The surface this nanobody covers on its target, a Myb/SANT-like domain-containing protein from Rhododendron, takes in helices, a short strand and the loop at the end of the chain. The structures and binding effects described here all come from computation, and none has been measured.

Target sequence: MASKIWSEAEESQLLSALTSTIQSPMWNAEQGTFNPSYVNYLQGLMAVEFPDAPIEDFHIKTKITSWKQTCKIIMNLIHAPGFDWDPTRHEVVAKDDVWVAYLQDHPQAKMAKGVQFPQFNDWCLCFVRPNP

Starting nanobody: QVQLVESGGGVVQAGGSLRLSCAASGSGIIILKPAWYRQAPGNVRRLVAAIRSPSTSVNYEDSVRGRFTISRDNAENTVSLQMNSLKPEDTAIYYCNVIFVDISEFQIYTSWGQGTQVTVSS

This is the structural model for those sequences.
Amino acid sequence: MASKIWSEAEESQLLSALTSTIQSPMWNAEQGTFNPSYVNYLQGLMAVEFPDAPIEDFHIKTKITSWKQTCKIIMNLIHAPGFDWDPTRHEVVAKDDVWVAYLQDHPQAKMAKGVQFPQFNDWCLCFVRPNP
Amino acid sequence: QVQLVESGGGVVQAGGSLRLSCAASGSGIIILKPAWYRQAPGNVRRLVAAIRSPSTSVNYEDSVRGRFTISRDNAENTVSLQMNSLKPEDTAIYYCNVIFVDISEFQIYTSWGQGTQVTVSS
């Protein structure tokens, strides 16, 4: 299947739906996952908002998975020594030698170097577990 | 771990202004959603204003729209509420609220200030 190119408006709507429902029975706080039938609900909601852009369940699942993976990469980076989070630029910051050393052991984190993540705070709300 | 200290409350005449401030203290935190709530006598605590990060969109209660302005200072970990054209019905205890991530454990917490009284006399 061809990959979907998500518009900013589509991402914003999906993310807004996720953040507004994280306290509902669709969200399993213990497992940090959404109920499978909720993906069908999200697909229906997206079809109403974007009737000319067919968005299937697997597009939604893939997008959520990608957000969760990126969120985890950023969390691991900012937890590591020498890294920090710039909340104004929405960017992971560190000296170049710190990046070089980290990337030797964590090559997938290269995707975050020099990239701004304006959605990161919303990802945290969706995917990071609340403290009981 | 995060302490929220509100300031700026008090007694003011109708039509006046106050600026509430909320200072968040604590190391290794990321503030996700700063907000102000208020609780008038005999009522439940209700949202007054919140900043939805990172889009910087702001939600205001309808009755305060155009009169109140919420803002944040990321460098100082401070959230403020500028309240203009105050009315007697704005009389309430105002609470600072933040949702945040503690970087050391990467868990989401909610923290509330102790509340600051705002009294608007006619």
């Amino acid at each position: 299947m061809a990959s979907k190119i998500w518009s900013e408006a589509e991402e914003s709507q999906l993310l807004s739906a996720l953040t507004s429902t994280i306290q509902s029975p669709m969200w399993n706080a213990e497992q940090g996952t959404f109920n499978p039938s909720y993906v069908n609900y999200l697909q229906g909601l997206m079809a109403v908002e974007f009737p000319d852009a067919p968005i299937e369940d697997f597009h939604i699942k893939t997008k959520i998975t990608s957000w969760k993976q990126t969120c985890k990469i950023i969390m691991n980076l900012i937890h590591a020594p020498g890294f920090d989070w710039d909340p104004t630029r929405h960017e992971v910051v560190a000296k170049d030698d710190v990046w070089v050393a980290y990337l030797q052991d964590h090559p997938q984190a290269k995707m975050a170097k020099g990239v701004q993540f304006p959605q990161f705070n919303d990802w945290c709300l969706c995917f990071v577990r609340p403290n009981p | 771990q995060v302490q929220l200290v509100e300031s700026g409350g008090g007694v003011v005449q109708a039509g006046g202004s106050l600026r509430l401030s909320c200072a968040a203290s604590g190391s290794g935190i990321i503030i996700l959603k700063p907000a102000w709530y208020r609780q008038a006598p005999g009522n439940v605590r209700r949202l007054v204003a919140a900043i939805r990060s990172p889009s910087t969109s702001v939600n205001y209660e309808d009755s305060v729209r155009g009169r109140f302005t919420i803002s944040r200072d990321n460098a100082e970990n401070t959230v403020s509420l500028q309240m203009n054209s105050l009315k007697p019905e704005d009389t309430a205890i105002y609470y600072c609220n933040v949702i945040f991530v503690d970087i050391s454990e990467f868990q989401i917490y909610t923290s509330w200030g102790q509340g600051t009284q705002v009294t608007v006399s006619s």

Numbering runs sequentially along each chain, without an antibody scheme. Each step makes one or more substitutions in the reference, the best design so far, which begins as the starting nanobody.

Do I30F and F106W together make a stronger binder, a weaker one, or no change? Prediction: much weaker. In the reference, Ile30 of the binder's CDR1 loop rests on the target's Trp85 and Phe120, while Phe106 in CDR3 lies against Met75 and His79. Both side chains grow, which may crowd these patches, but the variant has no reliable pose to confirm it.

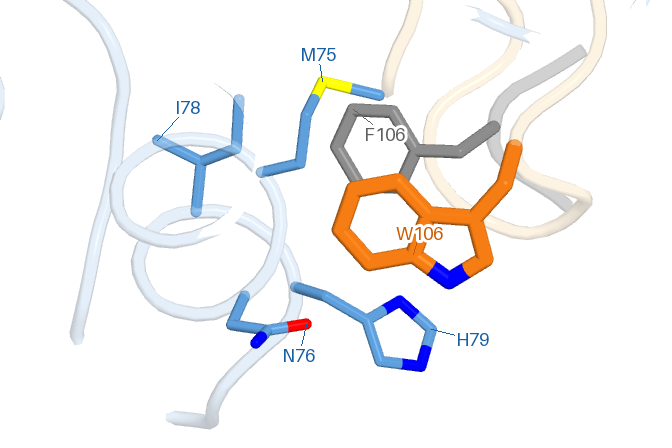
F106W beside target Met75, Asn76 and His79, with the old side chain gray, the new one orange and target residues blue. The close-ups each come from a single predicted structure, whose polar contacts are dashed; the text follows the consensus of the predictions, so the two can differ.

Is complex formation favoured or disfavoured by I31L with L32F? Prediction: strongly disfavoured. In CDR1, Ile31 only grazes the target's Asn121, whereas Leu32 nestles against Asn121, Cys124 and Leu125. A rigid ring may fit that helical surface poorly, though the variant cannot be placed with confidence and either substitution could be responsible.

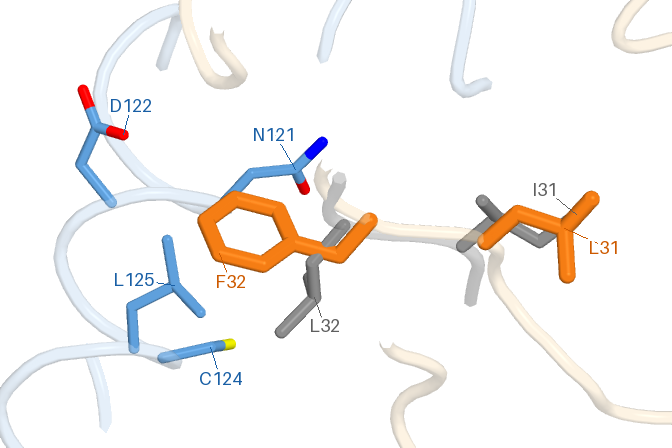
L32F and I31L, overlaid on the reference pose, near target Asn121, Cys124 and Leu125.

Does I30V affect how the nanobody binds? Prediction: it seems to, and binding weakens sharply. Valine keeps isoleucine's branched, oily character but is one carbon shorter. No dependable pose emerges, suggesting that the full side chain is needed to reach the target's Trp85 and Phe120.

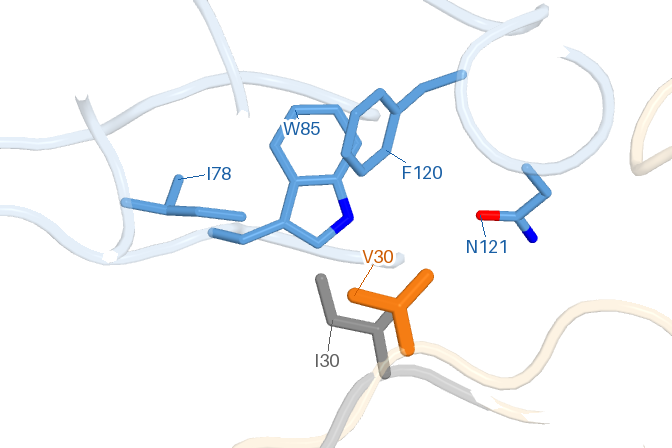
I30V beside target Trp85 and Phe120.

Where does I30K belong: stronger, weaker or unchanged? Prediction: far weaker. Lysine has ample length, but it brings a charge to those same aromatic rings, and its binding arrangement is uncertain. Taken with valine, it suggests that both shape and hydrophobicity matter here.

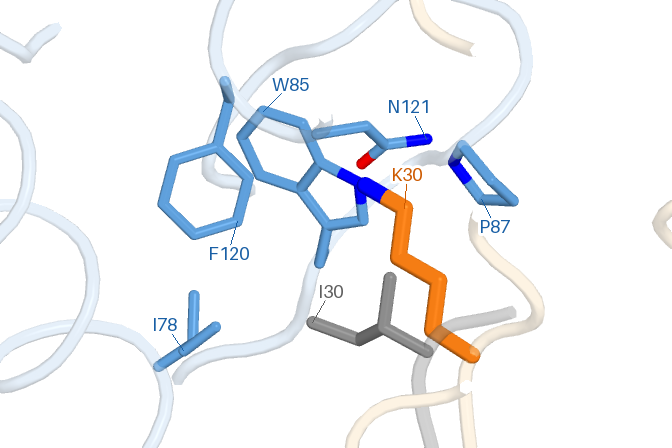
I30K, overlaid on the reference pose, near target Trp85 and Phe120.

Does I108P favour or disfavour the complex? Prediction: it heavily disfavours it. Ile108 in CDR3 touches the target's Leu125 and Val128, and its backbone hydrogen-bonds to the backbones of Arg129 and Asn131. Proline has no amide hydrogen to donate and restricts the chain's shape, a plausible reason that no convincing pose is found.

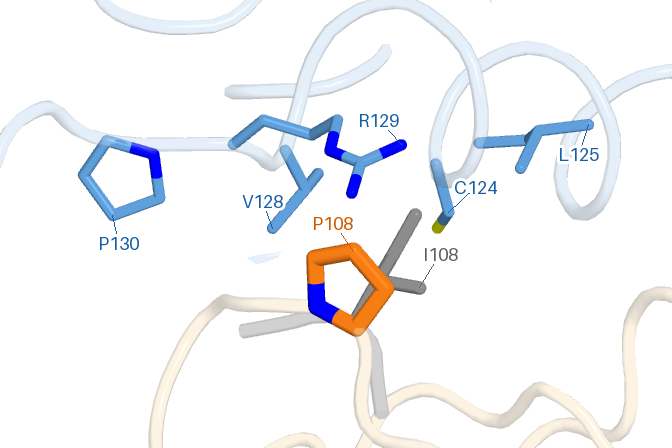
I108P beside target Leu125, Val128 and Arg129.

Is binding affected by I103L plus F106G? Prediction: apparently so, and it weakens. Ile103 in CDR3 leans on the target's Ile78 and makes a backbone hydrogen bond to His79. Leucine reshapes that side chain, while glycine removes the ring lying on Met75 and His79. Without a trustworthy pose, the effects cannot be separated.

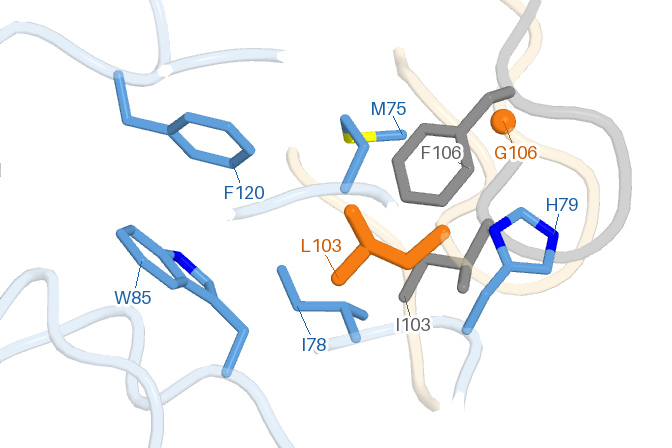
I103L and F106G near target Met75, Ile78 and His79.

Is the nanobody with I31L and I103F stronger, weaker or the same? Prediction: considerably weaker. Position 31 has little contact to lose, so suspicion falls on the larger ring beside the target's Ile78. However, the pose is unresolved, and I31L, also present in an earlier losing pair, could disturb CDR1 itself.

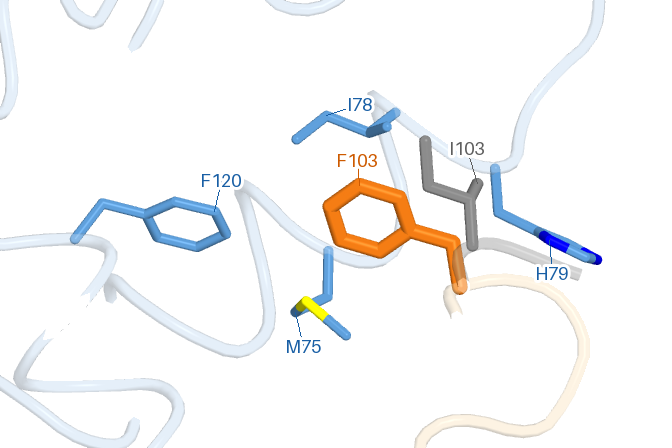
I103F beside target Ile78 and His79.

Do S53K, P54F, I103A and F106W favour or disfavour association? Prediction: they strongly disfavour it. In CDR2, Ser53 touches the target's Asn121 and Pro54 touches His90. Both become much larger, while CDR3 trims its contact with Ile78 and adds bulk near Met75. The variant finds no clear placement, and no single cause stands out.

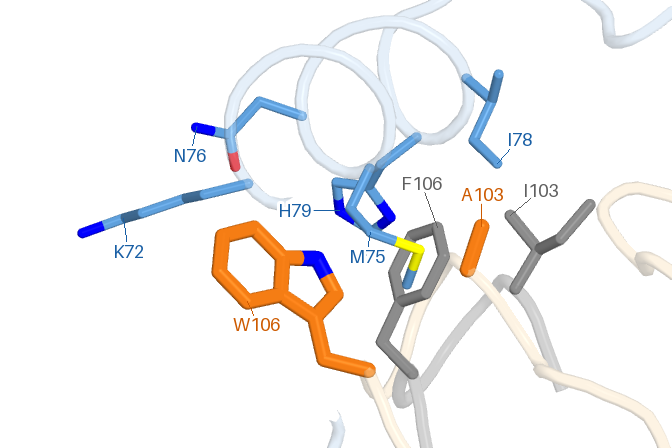
F106W and I103A near target Met75, Ile78 and His79.

Do L32F, S53R, F106D and Y109W affect binding? Prediction: they seem to weaken it greatly. Binder positions 32 and 53 add bulk around the target's Asn121, position 106 puts a charge by Met75, and position 109 enlarges the ring against Asn131. Any of these could contribute, and the modelled pose is too doubtful to say which.

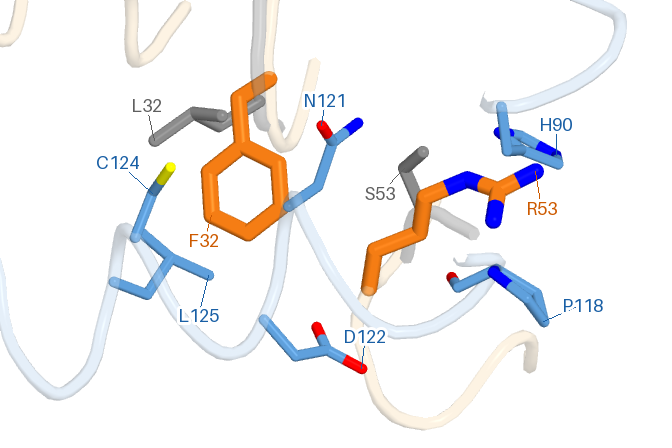
L32F and S53R, overlaid on the reference pose, near target Asn121, Asp122 and Leu125.

Does R52Y give stronger, weaker or unchanged binding? Prediction: weaker. Arg52 in CDR2 only brushes the target's Ser16, Thr19 and Asp122, and the tyrosine variant has no settled pose. Such faint contacts do not explain the loss.

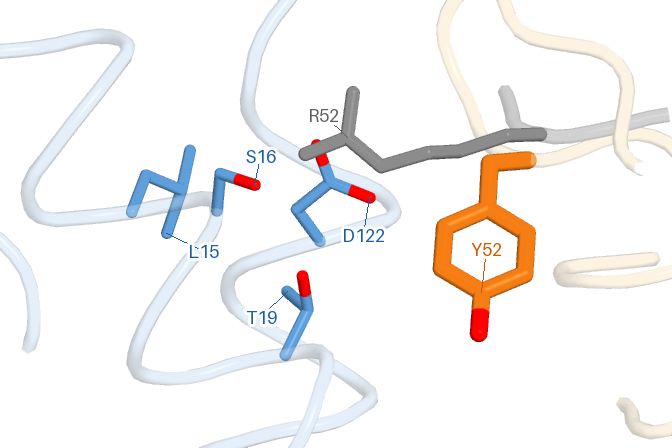
R52Y near target Ser16, Thr19 and Asp122.

Is the complex favoured or disfavoured by V101F with I108Y? Prediction: markedly disfavoured. Val101 in CDR3 sits on the target's Cys124, close to where Ile108 meets Leu125 and Val128. Two aromatic rings may be too much for this stretch, though there is no firm pose to check.

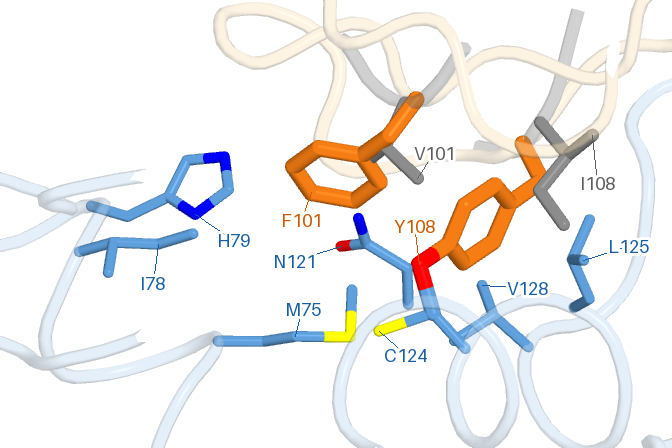
I108Y and V101F near target Cys124, Leu125 and Val128.

Does F106Q affect binding? Prediction: it seems to, and binding improves greatly. Glutamine still lies against the target's Met75 and His79, but its amide adds hydrogen bonds to Asn76 and the backbone of Met75. The site apparently rewards a side chain that can both pack and meet polar partners.

Nearby, the binder's Val101 gains contact with Met75, and the backbone hydrogen bond to His79 passes from Ile103 to Ser104. This variant becomes the reference.

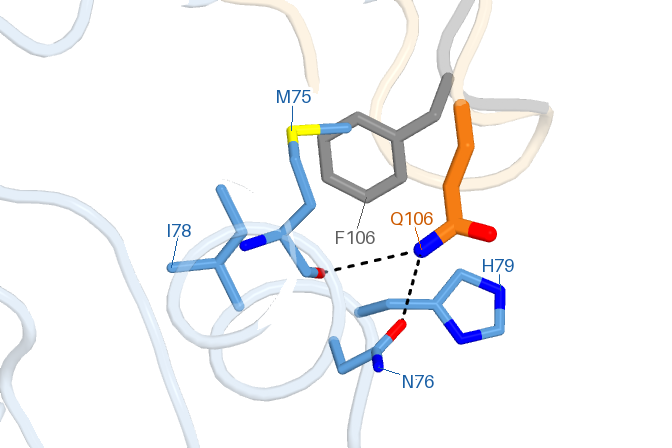
F106Q beside target Met75, Asn76 and His79.

Do G28R, P54G, I108L and Y109D make a stronger binder, a weaker one, or no change? Prediction: stronger. Where Gly28 in CDR1 has no steady contact, arginine forms a salt bridge with the target's Asp84 and hydrogen-bonds to the backbones of Ile78 and Phe83. Leu108 keeps the backbone pairing and extends its packing to Cys124, while Asp109 adds a hydrogen bond to Asn131.

In exchange, Gly54 gives up proline's contacts with His90 and Pro118, Ile103 no longer packs against His79, and Gln106 loses its bond to the Met75 backbone. The new polar contacts plausibly outweigh these losses, though no substitution can take sole credit. All four enter the reference.

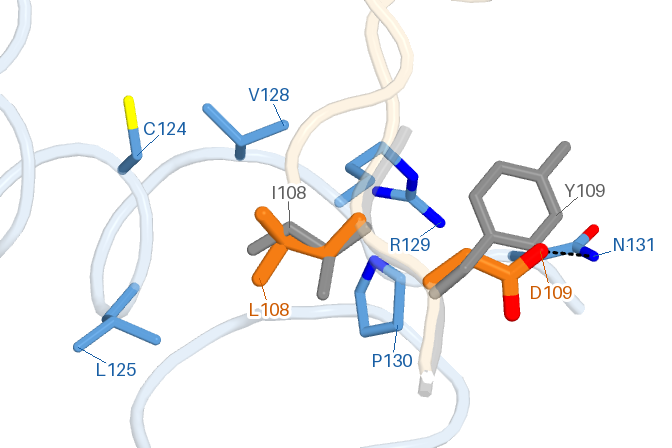
I108L and Y109D near target Cys124, Val128, Arg129 and Asn131.

Do L32I, R52W, I99W and Q107L favour or disfavour complex formation? Prediction: neither, as formation is essentially unaffected. Ile32 keeps leucine's partners, and Trp99 in CDR3 touches the target's Leu125 as isoleucine does. Trp52 packs against Thr19 in place of the hydrogen bond that arginine now makes there. Leu107 adds Arg129 to its contact with Asn131, while Leu108 loses Cys124. Gains and losses may cancel, and the reference stays.

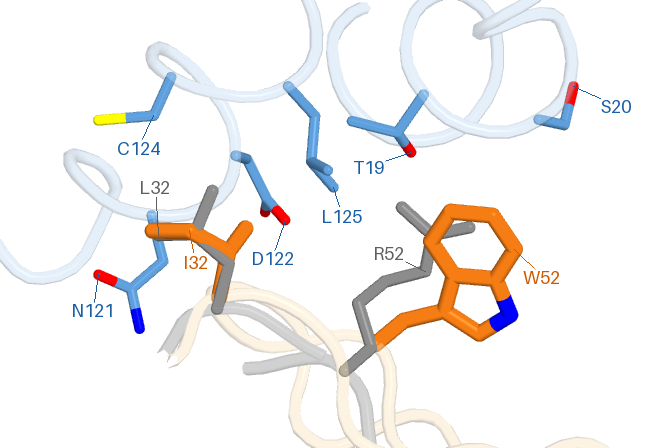
L32I and R52W near target Thr19, Asn121, Cys124 and Leu125.

Is binding affected by I30S, R52K, S104N and L108A? Prediction: it seems to weaken severely. Serine and alanine remove much of the hydrophobic bulk facing the target's Trp85 and Val128, while the other substitutions alter residues that hydrogen-bond to Thr19 and His79. No credible pose results. The loss fits the earlier sensitivity of position 30 without isolating it.

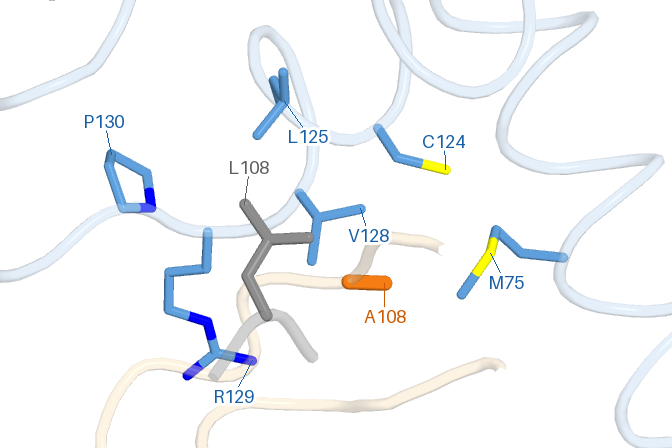
L108A beside target Cys124, Leu125 and Val128.

Do S53T and T56G leave binding stronger, weaker or unchanged? Prediction: stronger. Ser53 in the reference hydrogen-bonds to the target's Asp122; threonine bonds to Asn121 instead, and the backbone of the binder's Ser55 takes up Asp122. Arg52 gains contact with Leu125, and Leu108 with Arg129. Position 56 has no lasting contact before or after, though glycine may help CDR2 settle. Both substitutions are carried forward.

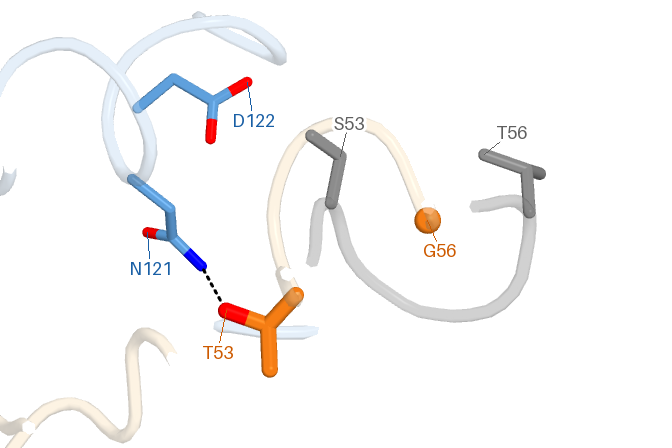
S53T and T56G near target Asn121 and Asp122.

Is the complex favoured or disfavoured by L108N? Prediction: neither. Asparagine preserves the backbone pairing with the target's Arg129 and Asn131 and still touches Val128. It loses packing on Arg129 but hydrogen-bonds to the backbones of Cys124 and Val128, apparently an even trade. The reference keeps leucine.

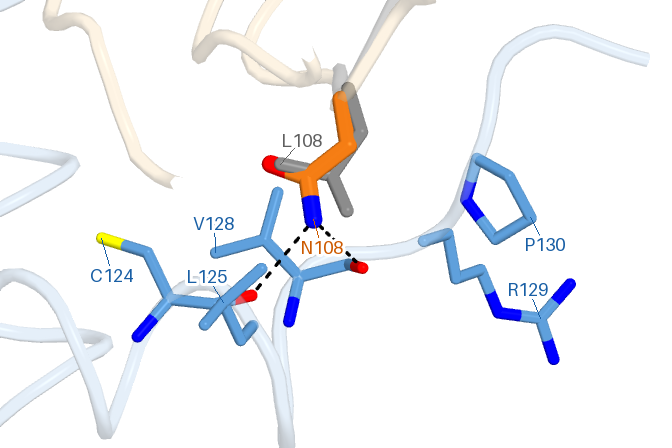
L108N beside target Cys124, Val128 and Arg129.

The best design overall carries G28R, S53T, P54G, T56G, F106Q, I108L and Y109D. It has a confidently modelled interface and is predicted to bind far better than the starting nanobody.

Its sequence: QVQLVESGGGVVQAGGSLRLSCAASGSRIIILKPAWYRQAPGNVRRLVAAIRTGSGSVNYEDSVRGRFTISRDNAENTVSLQMNSLKPEDTAIYYCNVIFVDISEQQLDTSWGQGTQVTVSS

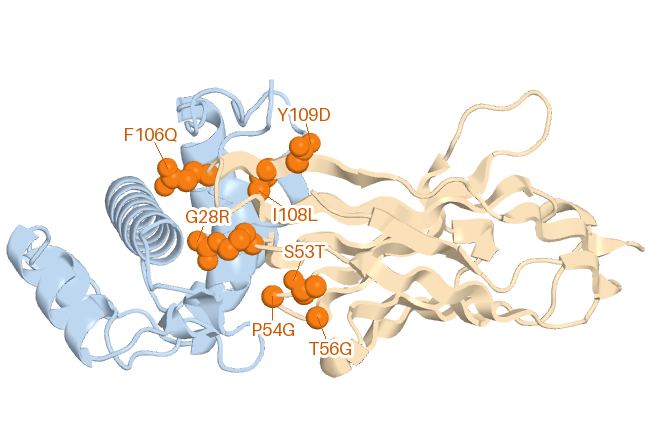
The final complex, with the target pale blue, the binder pale orange and side chains that differ from the start as orange spheres.

For this target, the predictions favour a snug hydrophobic centre. Keep binder Ile30 against Trp85, a leucine-like residue at 32 against Cys124 and Leu125, Val101 against Met75 and Cys124, and Ile103 against Ile78. Position 108 should preserve its backbone pairing with Arg129 and Asn131, with either leucine or asparagine as the side chain.

Around that centre, they favour polar side chains with matching partners. Gln106 by the target's Asn76 has the clearest support. Arg28 by Asp84, Thr53 by Asn121 and Asp109 by Asn131 come from improvements made in groups, while Arg52 is worth keeping beside Thr19.

Avoid shortening or charging position 30, proline at 108 and tyrosine at 52. Larger aromatic rings at 30, 32, 101, 103, 106 and 108 also accompany weaker predicted binding, although each is tested only alongside other substitutions.